Researcher: The target is a bacterial plasmid maintenance system killer protein.

Target sequence: MDESQFAHKGLYWFYASGSLKGIQPGHEAKLRRILSALDAAHEPRDLALPGFKLHRLQGDMVGFWAMTVNKNWRVIFRFKDGNICDINYIDYN

Starting nanobody, numbered sequentially along the chain: QVQLQESGGGLVQSGGSLRLSCAASRNIFSLYIIGWYRQAPGNQRELVASIFRDGDLYYVDSVKGRFTISRDIAENTVYLQMNSLNPEDTAVYYCKGLEFEENSYETYWGKGTQVTVSS

Modeller: All structures and binding changes here are computational predictions, not laboratory measurements.

Researcher: The first trial is L98Y/S104D, in the binder's CDR3. Leu98 rests against the target's Asp60 and Met61, while Ser104 only grazes its Ile90. What happens?

Modeller: The pair is predicted to be severely damaging, so the starting design stays. No reliable binding arrangement emerges. Tyrosine may be too bulky here, or the added negative charge may be unwelcome, but the effects cannot be separated.

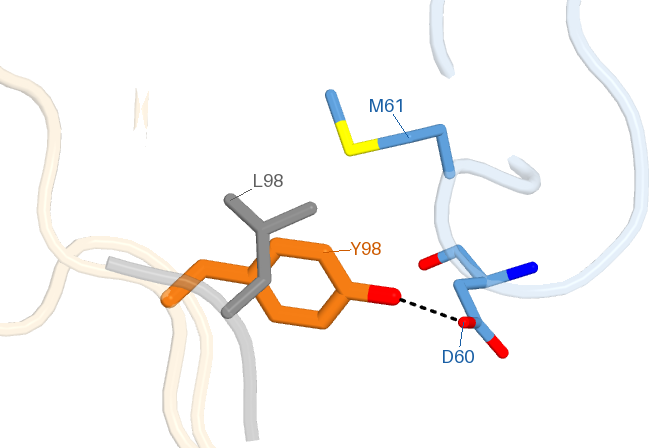
L98Y beside target Asp60 and Met61, with the old side chain in gray, the new one in orange and target residues in blue. Here and below, any dashes link polar atoms that lie close in one sampled model; the discussion ignores those that don't recur across predictions.

Researcher: What about Y58K in CDR2, where the tyrosine lies against target Val62?

Modeller: This variant is expected to be a weaker binder. Lysine still reaches Val62, although binder Tyr105 loses contact with target Ile90. The positive charge may suit this nonpolar spot poorly, but the contacts offer no clear explanation.

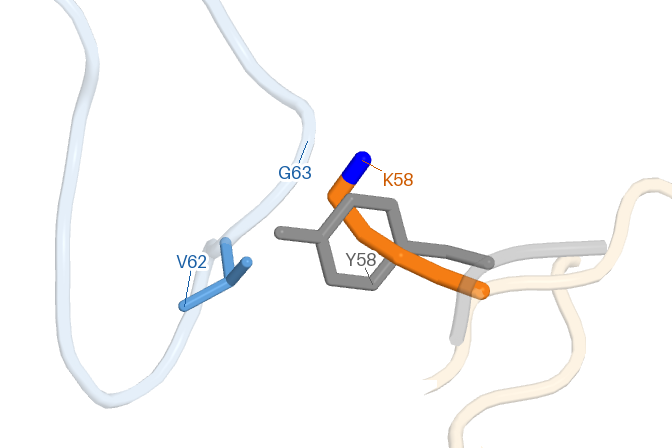
Y58K with target Val62 and Gly63.

Researcher: In F52L/S104T, the CDR2 phenylalanine starts against the target's Phe64 and Arg78, and the serine skims its Ile90. How does that compare?

Modeller: It is predicted to be tolerated, with no real gain, and is not carried forward. Leu52 keeps the Arg78 contact but loses Phe64, while Thr104 brushes target Ile90 and Asp91. Among other shifts, binder Asp56 gains a salt bridge to target Lys80, which may offset the lost aromatic contact.

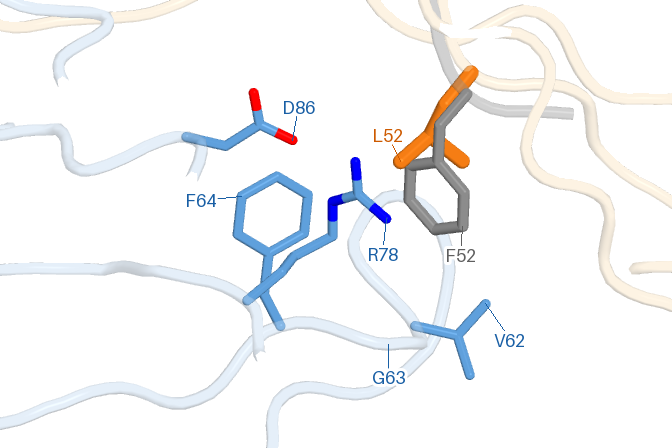
F52L among target Val62, Gly63, Phe64, Arg78 and Asp86.

Researcher: Next is I33M/Y105I. Ile33 in CDR1 touches target Met61 and Phe64. Tyr105 in CDR3 hydrogen-bonds to target Asp60 and nestles against it, Met61, Ile90 and Tyr92.

Modeller: Binding is predicted to be greatly impaired, and the nanobody cannot be placed with confidence. Isoleucine lacks tyrosine's broad ring and hydroxyl, a plausible cause, though methionine at position 33 could also disturb the fit.

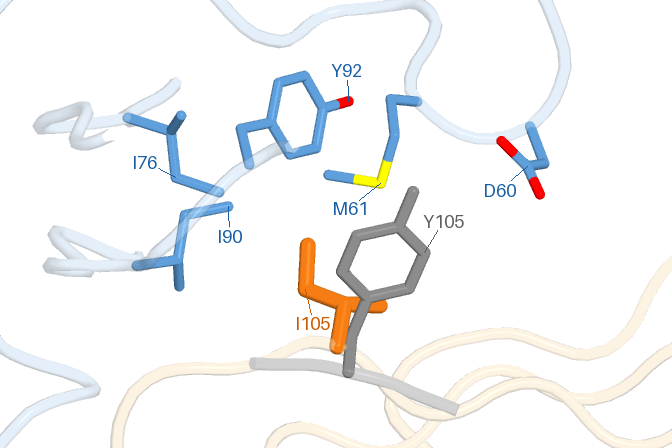
Y105I with target Asp60, Met61, Ile76, Ile90 and Tyr92.

Researcher: And F52D/D56Y, both in CDR2? Phe52 contacts target Phe64 and Arg78, while Asp56 forms a salt bridge with that arginine and leans on target Lys80.

Modeller: A much weaker binder is expected. Asp52 forms salt bridges with Arg78 and Lys80, but loses Phe64 and sits near the target's negative Asp86. Tyr56 keeps only the Lys80 contact, and binder Asp54 loses its bridge to Arg78. The new charge pairs probably fail to repay the repulsion and the lost interactions.

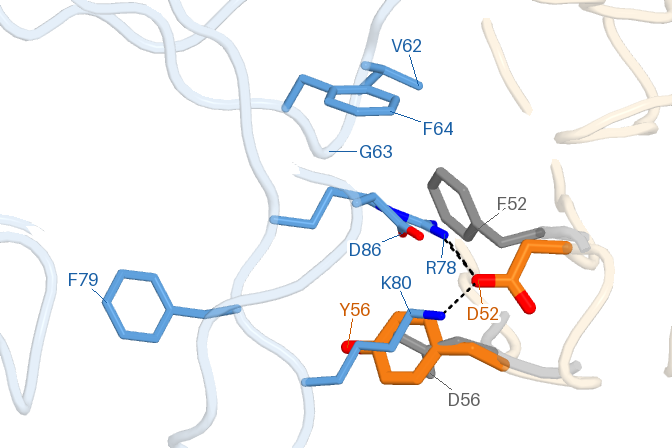
F52D/D56Y with target residues including Phe64, Arg78, Lys80 and Asp86.

Researcher: Take N103S/Y105F. Binder Asn103 hydrogen-bonds to the target's His8, touches its Trp73 and pairs backbone to backbone with its Asp91. Binder Tyr105 bonds to target Asp60 beside the hydrophobic patch around Met61.

Modeller: These substitutions are predicted to impair binding. Ser103 preserves the asparagine's contacts, and Phe105 still meets target Met61, Ile90 and Tyr92, but no longer engages Asp60. Binder Lys96 also loses its bond to the Asp60 backbone. The missing hydroxyl is the likelier cause, though it is not tested alone.

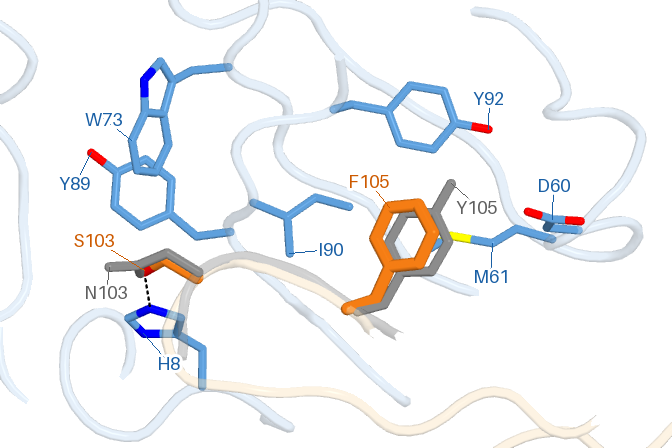
N103S/Y105F with target residues including His8, Asp60, Met61, Trp73, Ile90 and Tyr92.

Researcher: Y58Q returns to the binder tyrosine beside target Val62. What does glutamine do?

Modeller: Predicted binding is essentially unchanged, so the starting sequence remains the best design so far. Gln58 maintains the Val62 contact, while binder Asp56 slips off target Lys80. A ring seems unnecessary here, and the contrast with lysine suggests that a neutral side chain fits better than a positive one.

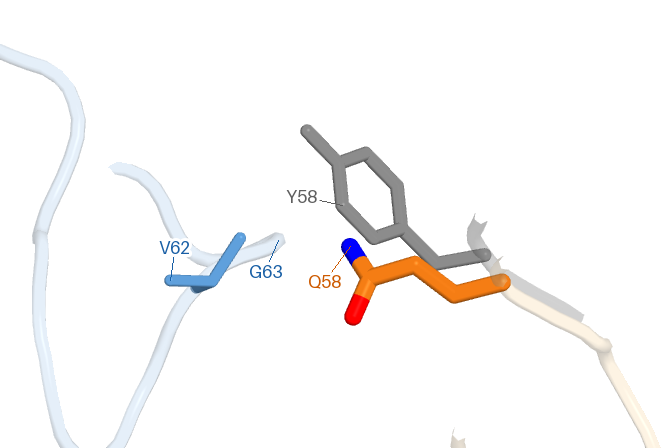
Y58Q next to target Val62 and Gly63.

Researcher: How about F52M/D54N? Binder Phe52 sits against target Phe64 and Arg78. Binder Asp54 forms salt bridges with the target's Arg78 and Lys80, but lies near its like-charged Asp86.

Modeller: The combination is predicted to be damaging. Met52 retains the phenylalanine's partners, but Asn54 loses the salt bridges and only just reaches Arg78. Binder Ile33 also parts from target Phe64. The aspartate's attractions may outweigh its repulsion from Asp86, although methionine could share the blame.

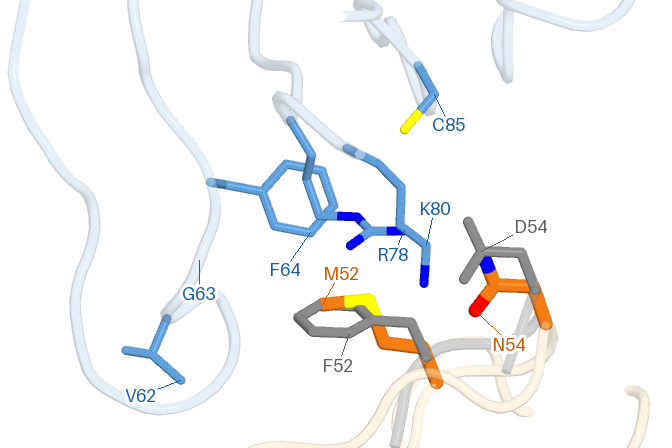
F52M/D54N with target residues including Phe64, Arg78 and Lys80.

Researcher: Y58W/L98N changes the tyrosine on target Val62 and the leucine on target Asp60 and Met61. What is the prediction?

Modeller: This is expected to be a far weaker binder, with no dependable picture of the complex. Polar asparagine may be a poor replacement for leucine against Met61, or tryptophan may crowd position 58.

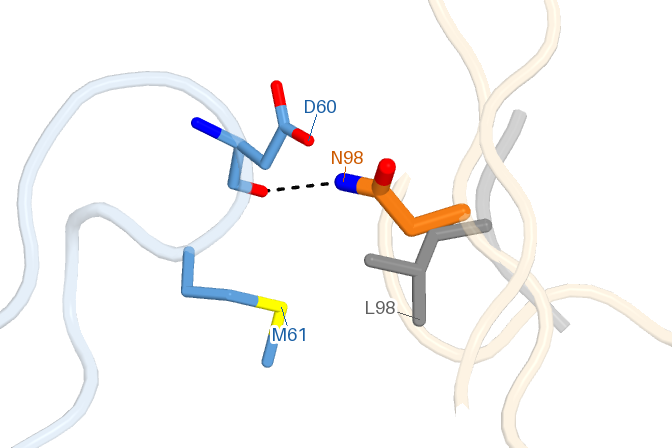
L98N beside target Asp60 and Met61.

Researcher: Then comes S104M/T107N in CDR3. Ser104 has only a glancing contact with target Ile90, and Thr107 rests on target Asp60.

Modeller: Weaker binding is predicted. Met104 still hardly engages Ile90, and Asn107 trades close packing for a hydrogen bond to Asp60. A new hydrogen bond need not repay the cost of stripping water from polar groups, but the contacts do not reveal which substitution is responsible.

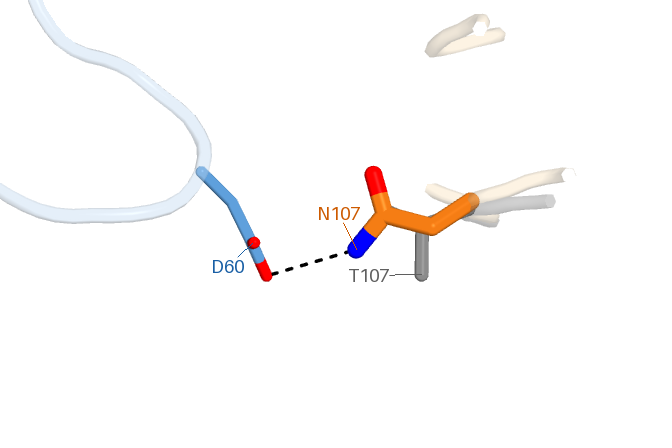
T107N with target Asp60.

Researcher: What of K96F/S104V? Lys96 in CDR3 forms a salt bridge with target Asp60 and hydrogen-bonds to its backbone. Ser104 again just skims target Ile90.

Modeller: Together they are predicted to impair binding. Phe96 merely lies against Asp60, binder Tyr105 fits less closely against that aspartate, and Val104 grazes target Ile90 and Asp91. Leaving Asp60 without its positive partner is the likely cost.

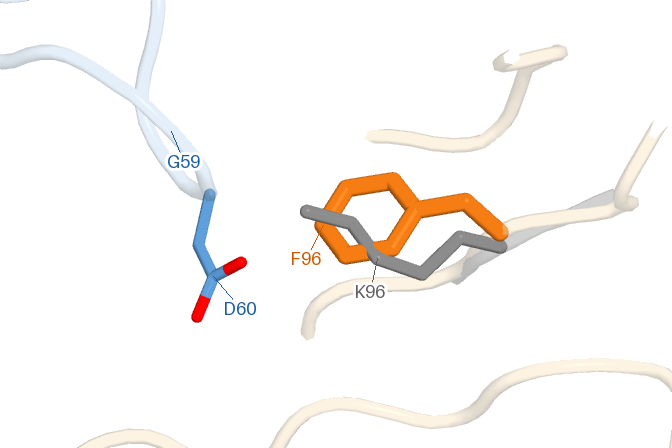
K96F beside target Gly59 and Asp60.

Researcher: In D54E/Y105D, the original aspartate pairs with target Arg78 and Lys80, and the tyrosine spans target Asp60, Met61, Ile90 and Tyr92. How does this trial fare?

Modeller: It is predicted to be highly damaging, and no trustworthy placement is found. Glutamate keeps the charge at position 54, though with a longer reach. I suspect Asp105 more, since it removes the ring and would put a negative charge near target Asp60.

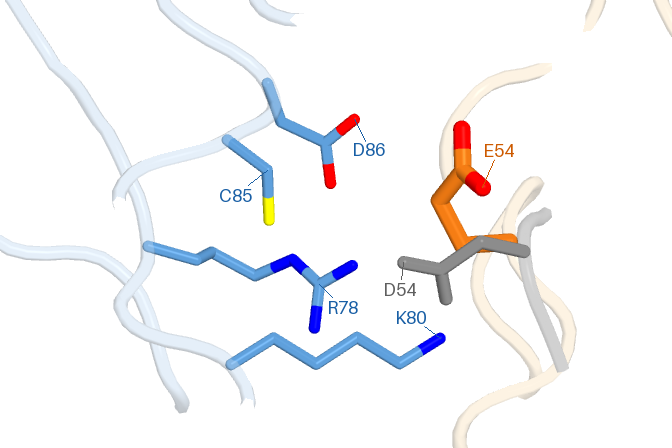
D54E with target Arg78, Lys80, Cys85 and Asp86.

Researcher: Y32R is in CDR1, where the tyrosine lies against target Ala7 and Asp86. What follows?

Modeller: This substitution is predicted to be advantageous, and the variant becomes the best design so far. Arg32 gives up Ala7 and forms a salt bridge with Asp86. Elsewhere, binder Asp54 gains a backbone hydrogen bond with target Lys80, and binder Phe100 loses contact with target Met61. A positive partner probably suits Asp86, especially with the binder's negative Asp54 close to it.

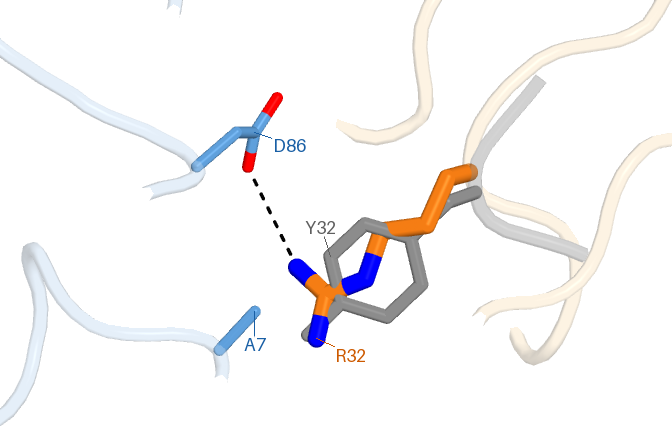
Y32R with target Ala7 and Asp86.

Researcher: With Arg32 carried forward, the next trial is L98D/Y105M. Both original residues touch target Asp60 and Met61, and the tyrosine also hydrogen-bonds to Asp60 and reaches target Ile90.

Modeller: Binding is expected to be far weaker than for the best design so far, and the complex is too uncertain to read contacts from. Asp98 would face the like charge of target Asp60, while Met105 cannot replace the hydroxyl's bond. Either could contribute.

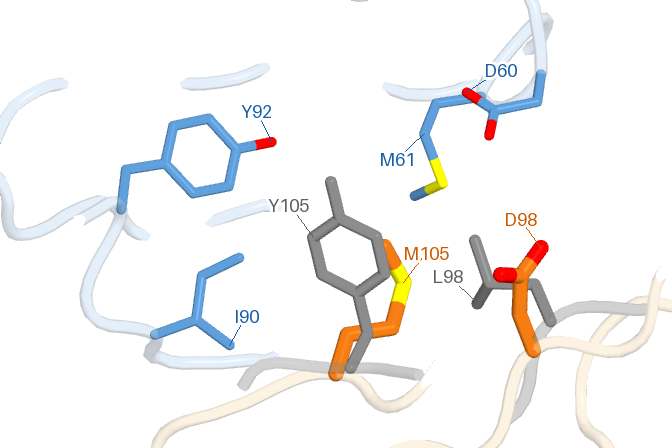
L98D/Y105M with target Asp60, Met61, Ile90 and Tyr92.

Researcher: And Y105R alone, replacing that same tyrosine against target Asp60, Met61 and Ile90?

Modeller: It is predicted to impair binding sharply, so tyrosine stays. Arg105 forms a salt bridge with Asp60 and touches Met61, but loses Ile90. The binder's Ile33 leaves Met61, and its Tyr37 and Lys96 lose their bonds to the backbone of target Gly59 and Asp60, respectively. Matching the charge apparently cannot replace the tyrosine's fit against this loop.

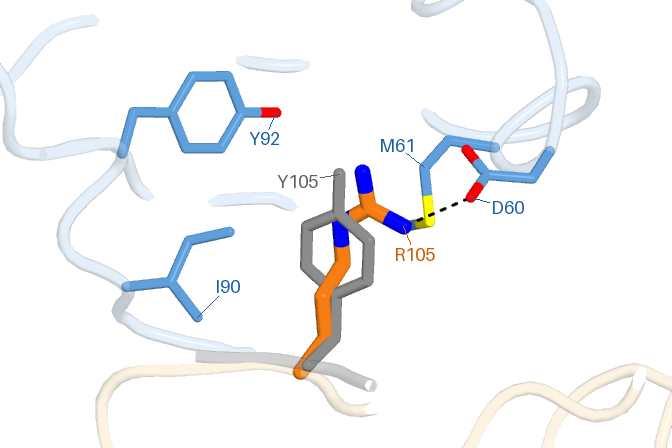
Y105R among target Asp60, Met61, Ile90 and Tyr92.

Researcher: What about E101L/E102Y in CDR3? Glu101 only brushes target Asn88, and Glu102 has no consistent partner on the target.

Modeller: This variant is expected to be a stronger binder, and both substitutions are kept. Leu101 still makes little contact with Asn88, while Tyr102 settles against target His8 and hydrogen-bonds to the backbone of target Gly22. That extension of the interface may explain the gain, but leucine or the removal of negative charge could also help.

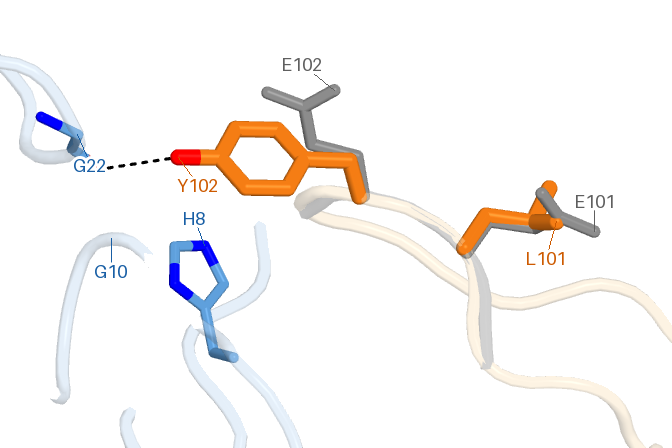
E101L/E102Y with target His8, Gly10 and Gly22.

Researcher: Which design is best overall?

Modeller: The one carrying Y32R/E101L/E102Y. It is predicted to bind far better than the starting nanobody, with a confidently modelled interface.

Final sequence: QVQLQESGGGLVQSGGSLRLSCAASRNIFSLRIIGWYRQAPGNQRELVASIFRDGDLYYVDSVKGRFTISRDIAENTVYLQMNSLNPEDTAVYYCKGLEFLYNSYETYWGKGTQVTVSS

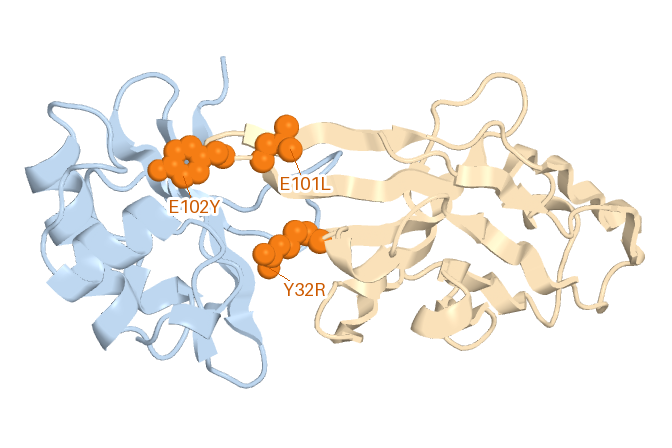
The whole final complex, with the target in pale blue, the binder in pale orange and the Y32R/E101L/E102Y side chains as orange spheres.

Researcher: So what does this target want from a binder?

Modeller: Around the target's Asp60 and Met61, the predictions favor positive Lys96, hydrophobic Leu98 and, most clearly, Tyr105 with its ring and hydroxyl. The target's Arg78 and Lys80 suit the binder's acidic Asp54 and Asp56, with a hydrophobic residue at 52, while target Asp86 suits arginine at 32. Binder Tyr102, introduced alongside Leu101, adds contact near target His8. The binder's Ile33, Phe100 and Asn103 and its framework Tyr37 and Leu47 also line the interface, though none is varied alone.

Binder position 58 accepts neutral glutamine, and 104 makes little contact. The predictions disfavor replacing Tyr105 or putting lysine at 58. With less certainty, because the evidence comes from paired substitutions, they also disfavor replacing Leu98 or Thr107, removing the charge at 54 or 96, and placing an acid at 52.